The target is a pentapeptide repeat-containing protein from Oscillatoriales.

Target sequence: MQLWTLLTRLMPTERGANLKNGFLSRLNCQNTNLTGADLSDADLGEAGFHKATLIGANLSNTKLHQTGFWNSDLTGANFSGAIMDETSFDGSNLCHANLMGARPDPEYDDSNTINLCGKWEDATLCNTVMPDGTIRNDNCTA

Starting minibinder, the first parent sequence: DIFRDNIQDLIGIAEDYYELSGGSPDIAKIANMLKDVKASGDLNALRDAIAEMDKKIEENKGDKRLTSMITSIKRVAEAILEQAEN

Folding the sequences together gives this model.
């Protein structure tokens, strides 16, 4: 039984799962509905989210070393302060997402620049607050 | 019964974390307490298990991986308790 499956079953659908400060490293989640989940401060290192729904999820201050969000709905998700290294958003929707203050992982990175696996443009960006606080609107009419 | 089924699922998660932790005695104690909760069906036993998880999280400050594992077990235990009280 995956921790996320059990926790989402126990909670009202409007409140989302409470996984704050959780251990979710190396989990492989497919088609999982984590809408509104609180994942703040969680360790998501080497985790994979495939076609997952994370609409409005709180991912602030998460550890995202080698974490993949592939073809996932991250609309309105909060990534503020997340630690990113080799993180992928390929095929994912980041419209209205907040990445303010997201930063590289000093344990793995030689610079002050986030080292993505891919590029930001691999995701859908509309009203997306980028790590430096600027707003991207690349896909608002797509 | 829904409560005991949910506790059984949580025991499974705790046993998985026991293996991933390399056999943590703290996770083993938590798993054993949850087995006692399932056997009794007693919500006070679940509250005691949650209190023990809080104690272990504090005792193991500095071991982020272990405390995150115990925190995950605790969050599910709290959700089970909340459901059972309503």

All structures and binding changes here come from computed predictions of each variant's interface, not from measurements.

## Candidate 1: Thr71Gln

Thr71Gln, in binder helix 4, leaves predicted binding about the same, and the parent sequence stays. Threonine rests against target Asn21, whereas glutamine finds no lasting partner. New contacts elsewhere, including a hydrogen bond from binder Lys64 to the backbone of target Asp41, may offset the loss.

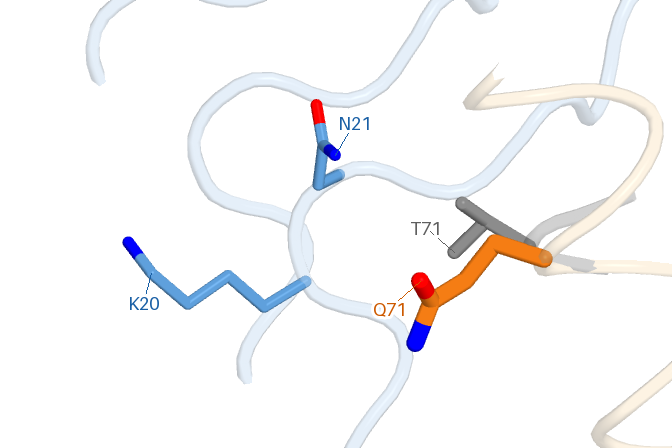
Thr71Gln near target Lys20 and Asn21, with the old side chain gray, the new one orange and target residues blue. These views use one predicted model apiece and draw its polar contacts as dashes; a bond that most other predictions lack is treated as absent in the text.

## Candidate 2: Asp9Gln, Ser72Leu, Glu82Gln

Together, Asp9Gln, Ser72Leu and Glu82Gln make a poorer predicted binder. In the parent sequence, Asp9 of helix 1 forms a salt bridge with target Arg9, Ser72 hydrogen-bonds to the backbone of target Phe23, and Glu82 has no consistent partner. Losing both polar interactions could matter, but the candidate's placement is uncertain and no mutation is isolated.

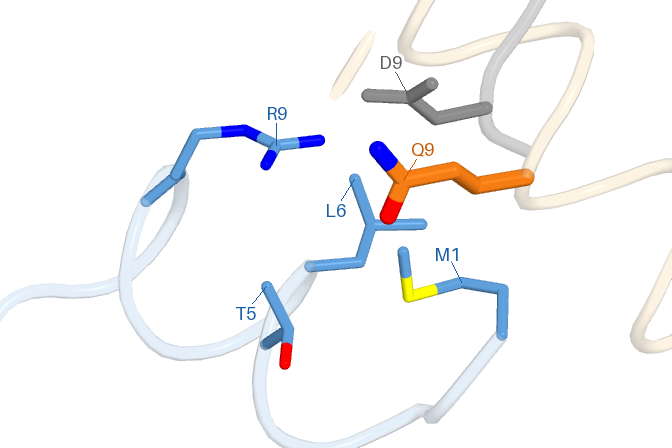
Asp9Gln with target Met1, Thr5, Leu6 and Arg9.

## Candidate 3: Leu10Arg

Leu10Arg in helix 1 gives a far poorer predicted binder. The binder's leucine only grazes target Leu6, and the mutant has no reliable modelled position. A charge may be hard to accommodate so near a nonpolar surface.

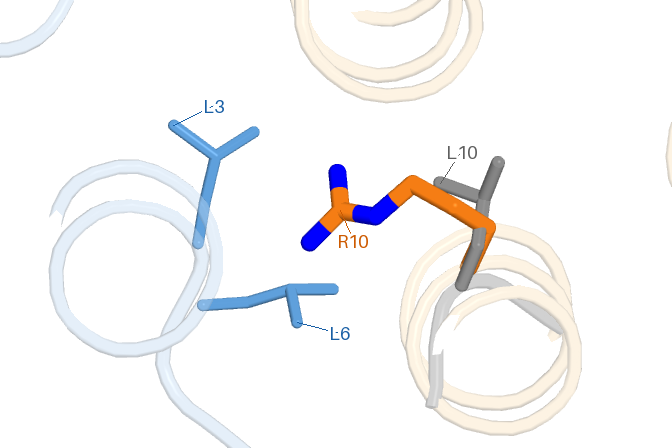
Leu10Arg overlaid on the parent sequence's pose, beside target Leu3 and Leu6.

## Candidate 4: Ser72Val

With Ser72Val in helix 4, predicted binding is essentially unchanged, and the mutation is not kept. Valine gives up serine's hydrogen bond to the target Phe23 backbone and meets target Leu3, Gly22 and Leu24 instead. Nonpolar contact seems to compensate for the bond.

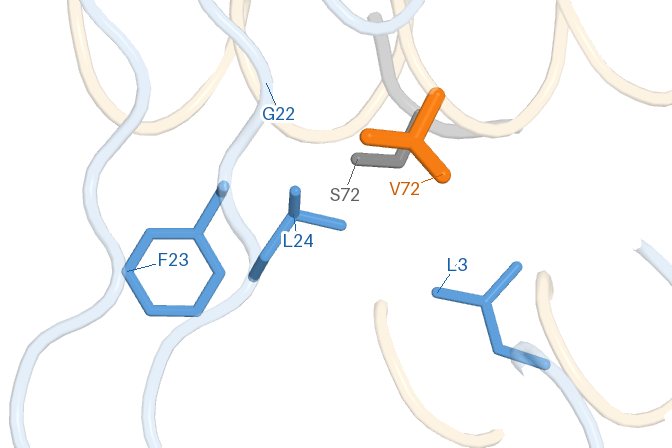
Ser72Val among target Leu3, Gly22, Phe23 and Leu24.

## Candidate 5: Glu82Leu

The Glu82Leu candidate is neither a better nor a poorer predicted binder, so the parent sequence stands. Neither side chain at this helix 4 position steadily engages the target, which probably explains the tolerance.

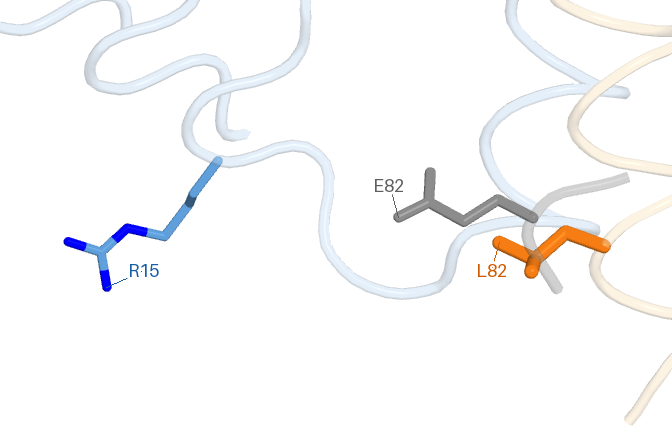
Glu82Leu shown with target Arg15.

## Candidate 6: Tyr17Arg, Arg75Ala, Ile80Val

Combining Tyr17Arg, Arg75Ala and Ile80Val yields a poorer predicted binder. Tyr17 in helix 1 originally lies against target Phe23 and hydrogen-bonds to its backbone; in helix 4, Arg75 skims the target and Ile80 meets target Leu10. Reduced nonpolar contact is a plausible cause, though the new complex is too uncertain to show it.

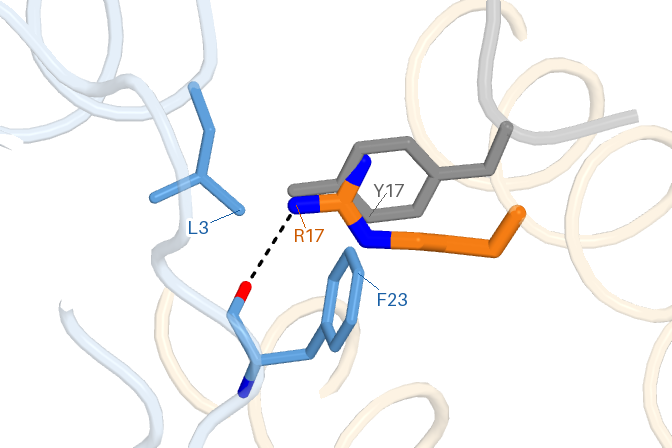
Tyr17Arg with target Leu3 and Phe23.

## Candidate 7: Asn6Met, Ser68Phe, Thr71His

The candidate carrying Asn6Met, Ser68Phe and Thr71His is a much poorer predicted binder. In the parent sequence, Asn6 hydrogen-bonds to target Arg9, while Ser68 and Thr71 sit against target Phe23 and Asn21, respectively. No dependable arrangement emerges, but methionine would forfeit that bond and two rings may crowd the target loop.

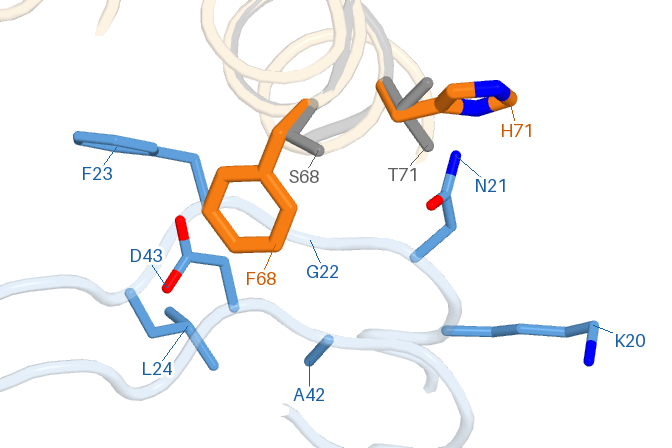
Ser68Phe and Thr71His overlaid on the parent sequence's pose, near target Asn21, Gly22 and Phe23.

## Candidate 8: Leu10Trp, Arg65Trp, Ala79Tyr

Leu10Trp, Arg65Trp and Ala79Tyr produce a far poorer predicted binder. Binder Leu10 originally brushes target Leu6, Arg65 contacts target Phe23, and Ala79 faces target Leu10. Three large aromatics may not fit, although the mutant cannot be placed well enough to tell.

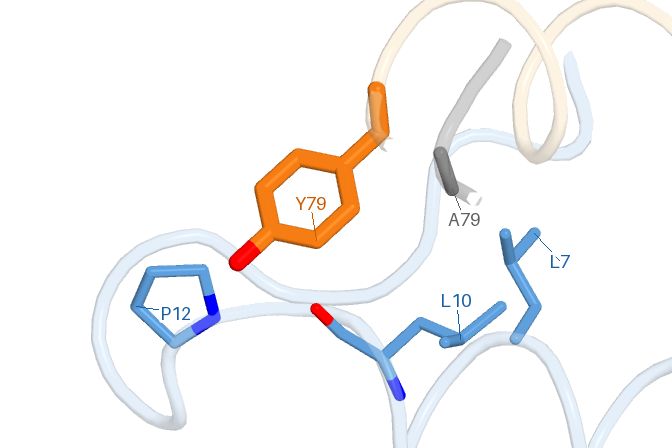
Ala79Tyr superimposed on the parent sequence's pose, with target Leu7, Leu10 and Pro12.

## Candidate 9: Ser68Thr

Ser68Thr alone makes a poorer predicted binder. The helix 4 serine lies against target Phe23, and the binding geometry becomes unclear with threonine. Sensitivity to one added methyl group suggests little spare room here.

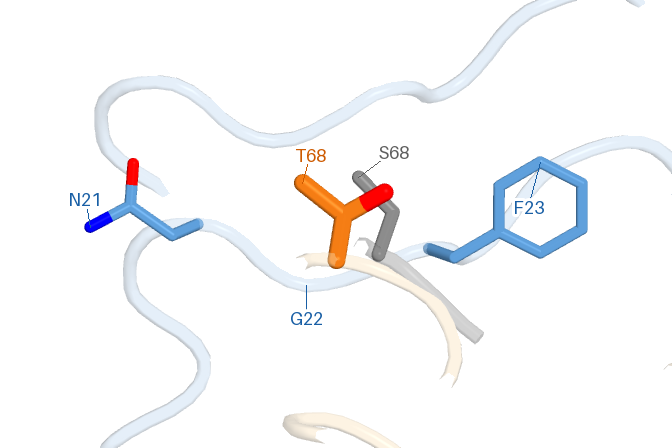
Ser68Thr beside target Asn21, Gly22 and Phe23.

## Candidate 10: Tyr17Val, Arg75Ser, Ile80Met

With Tyr17Val, Arg75Ser and Ile80Met, the design is a poorer predicted binder. The mutations remove the ring that meets target Phe23, shorten a lightly engaged arginine and reshape a contact with target Leu10. Their effects cannot be separated, and the new contacts are unresolved.

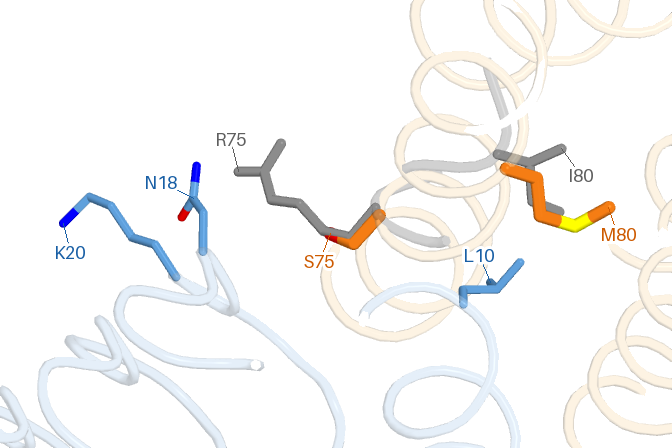
Arg75Ser and Ile80Met with target Leu10, Asn18 and Lys20.

## Candidate 11: Arg75Ile

Arg75Ile in helix 4 gives a far better predicted binder and becomes the parent sequence. Arginine only brushes target Leu7, Asn18 and Lys20, whereas isoleucine settles against target Leu7 and Leu19. A compact hydrophobic side chain apparently suits these leucines better than a long, charged one. The gain comes even though binder Tyr17 loses its hydrogen bond to the target Phe23 backbone.

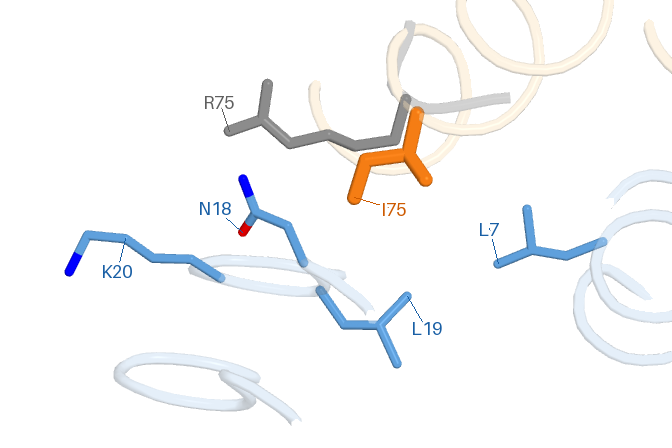
Arg75Ile among target Leu7, Asn18, Leu19 and Lys20.

## Candidate 12: Ile13Phe

Against the new parent sequence, Ile13Phe is a much poorer predicted binder. The helix 1 isoleucine spans target Leu3 and Leu6, but phenylalanine retains only Leu3, suggesting that shape matters as well as hydrophobicity. Binder Tyr17 regains its hydrogen bond without rescuing the candidate.

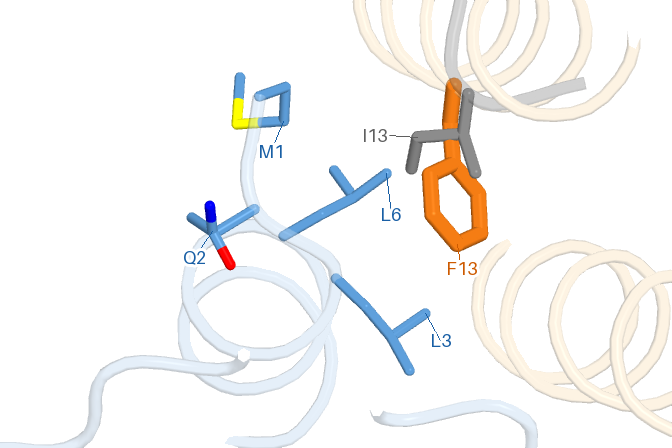
Ile13Phe with target Met1, Gln2, Leu3 and Leu6.

## Candidate 13: Asp9Val, Asp16Gly, Ile80Val

Asp9Val, Asp16Gly and Ile80Val add up to a far poorer predicted binder. Valine cannot reproduce Asp9's salt bridge to target Arg9, and shortening Ile80 may loosen its contact with target Leu10. Asp16 has no regular target partner, but glycine could destabilize helix 1. Without a trustworthy model of the complex, these remain possibilities.

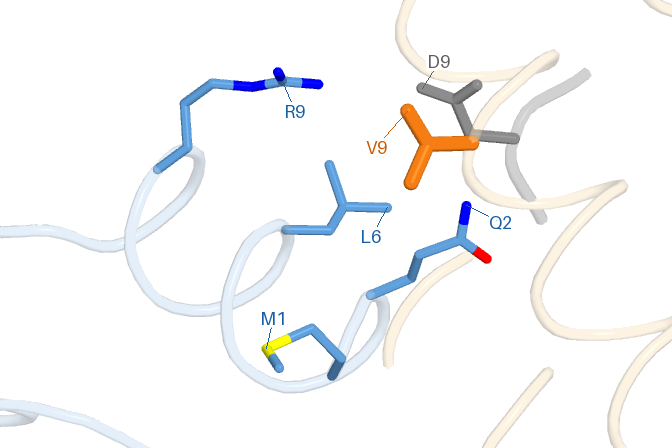
Asp9Val with target Met1, Gln2, Leu6 and Arg9.

## Candidate 14: Ile13Gln

Ile13Gln results in a much poorer predicted binder. Glutamine still touches target Leu3 and adds a hydrogen bond to its backbone, but, like phenylalanine, loses target Leu6. Both mutations point to the value of an aliphatic side chain that reaches both leucines.

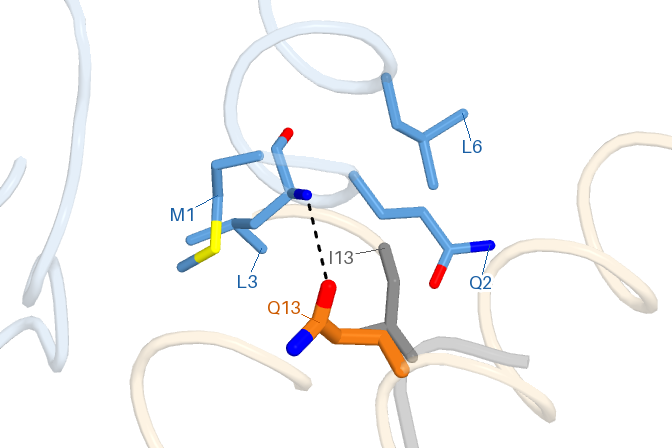
Ile13Gln beside target Met1, Gln2, Leu3 and Leu6.

## Candidate 15: Val76Leu

Val76Leu in helix 4 is a poorer predicted binder. Leucine adds target Leu7 to valine's contacts with Leu3 and Leu6. However, binder Thr71 loses a hydrogen bond to target Asn21, and binder Ser72 and Ile75 lose contact with target Leu3 and Leu7, respectively. The larger side chain may nudge its neighbours out of position.

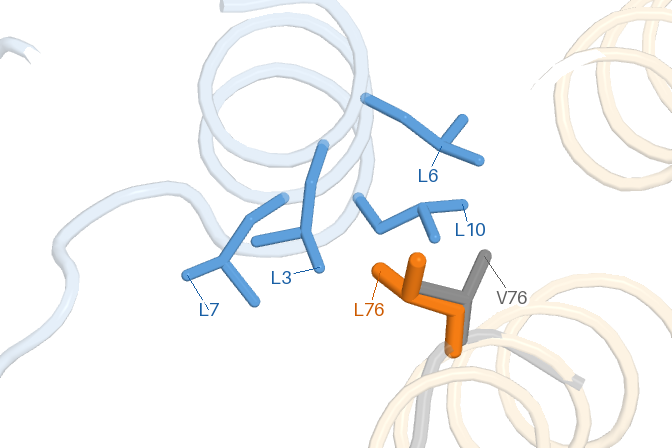
Val76Leu facing target Leu3, Leu6, Leu7 and Leu10.

## Candidate 16: Val76Ala, Ala79Leu, Gln83Val

Val76Ala, Ala79Leu and Gln83Val, all in helix 4, make a better predicted binder and are carried forward. Ala76 only skims the target's leucines, while Leu79 keeps target Leu10 and also reaches Met11. Binder position 83 grazes target Leu10 before and after. Binder Leu10 and Ile13 gain contacts with target Leu6 and Met1, respectively.

Shifting bulk from position 76 to 79 may seat the target helix better, but no single mutation can take the credit. Ser72 and Ile75 lose the same contacts as with Val76Leu, so those losses alone do not explain that candidate's decline.

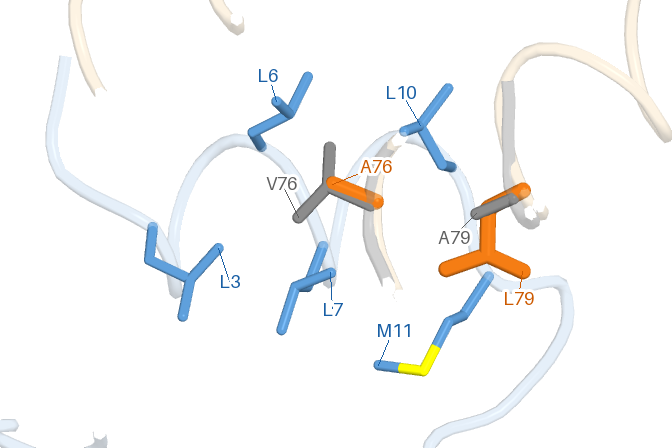
Val76Ala and Ala79Leu with target Leu3, Leu6, Leu7, Leu10 and Met11.

## Candidate 17: Asp9Ile

Asp9Ile turns the parent sequence into a far poorer predicted binder. Aspartate contacts target Met1 and Leu6 and pairs with Arg9. With isoleucine, the binder is modelled in a different pose, with this residue against target Arg26 and Leu27. The salt bridge may help set the orientation, consistent with the poorer candidates containing Asp9Gln and Asp9Val.

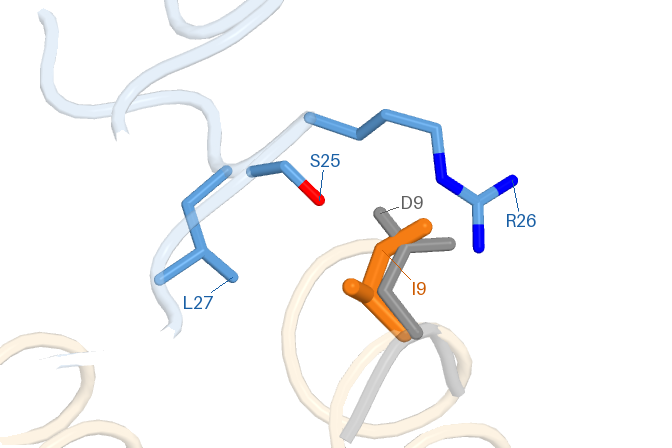
Asp9Ile near target Ser25, Arg26 and Leu27, with the previous binder overlaid on the new pose.

## The resulting design

Candidate 16 ranks highest and is a far better predicted binder than the start, with a confidently modelled interface. It carries Arg75Ile, Val76Ala, Ala79Leu and Gln83Val.

Final sequence: DIFRDNIQDLIGIAEDYYELSGGSPDIAKIANMLKDVKASGDLNALRDAIAEMDKKIEENKGDKRLTSMITSIKIAAELILEVAEN

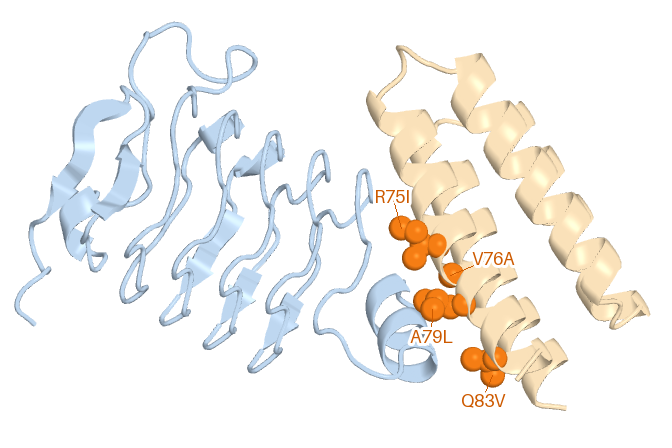
The whole final complex, with the target pale blue, the binder pale orange and side chains that differ from the start as orange spheres.

## What this target wants

The predictions favor well-fitted aliphatic side chains around the target's leucine-rich N-terminal helix and nearby Leu19. The clearest cases are binder Ile13, spanning target Leu3 and Leu6, and binder Ile75, against target Leu19. Binder Leu79 and Ile80 cover target Leu10, although Leu79 is supported only in combination with Ala76 and Val83.

They also favor keeping binder Asp9 opposite target Arg9 and a small serine at 68 against target Phe23. Binder Tyr17, Arg65 and Met69 surround that phenylalanine, and Asn6 hydrogen-bonds to target Arg9, though none is tested alone. Binder positions 71, 72 and 82 tolerate glutamine, valine and leucine, respectively.

For predicted binding, the binder changes to avoid are removing the charge at 9, placing arginine at 10, putting an aromatic or polar residue at 13, and adding bulk at 68 or 76.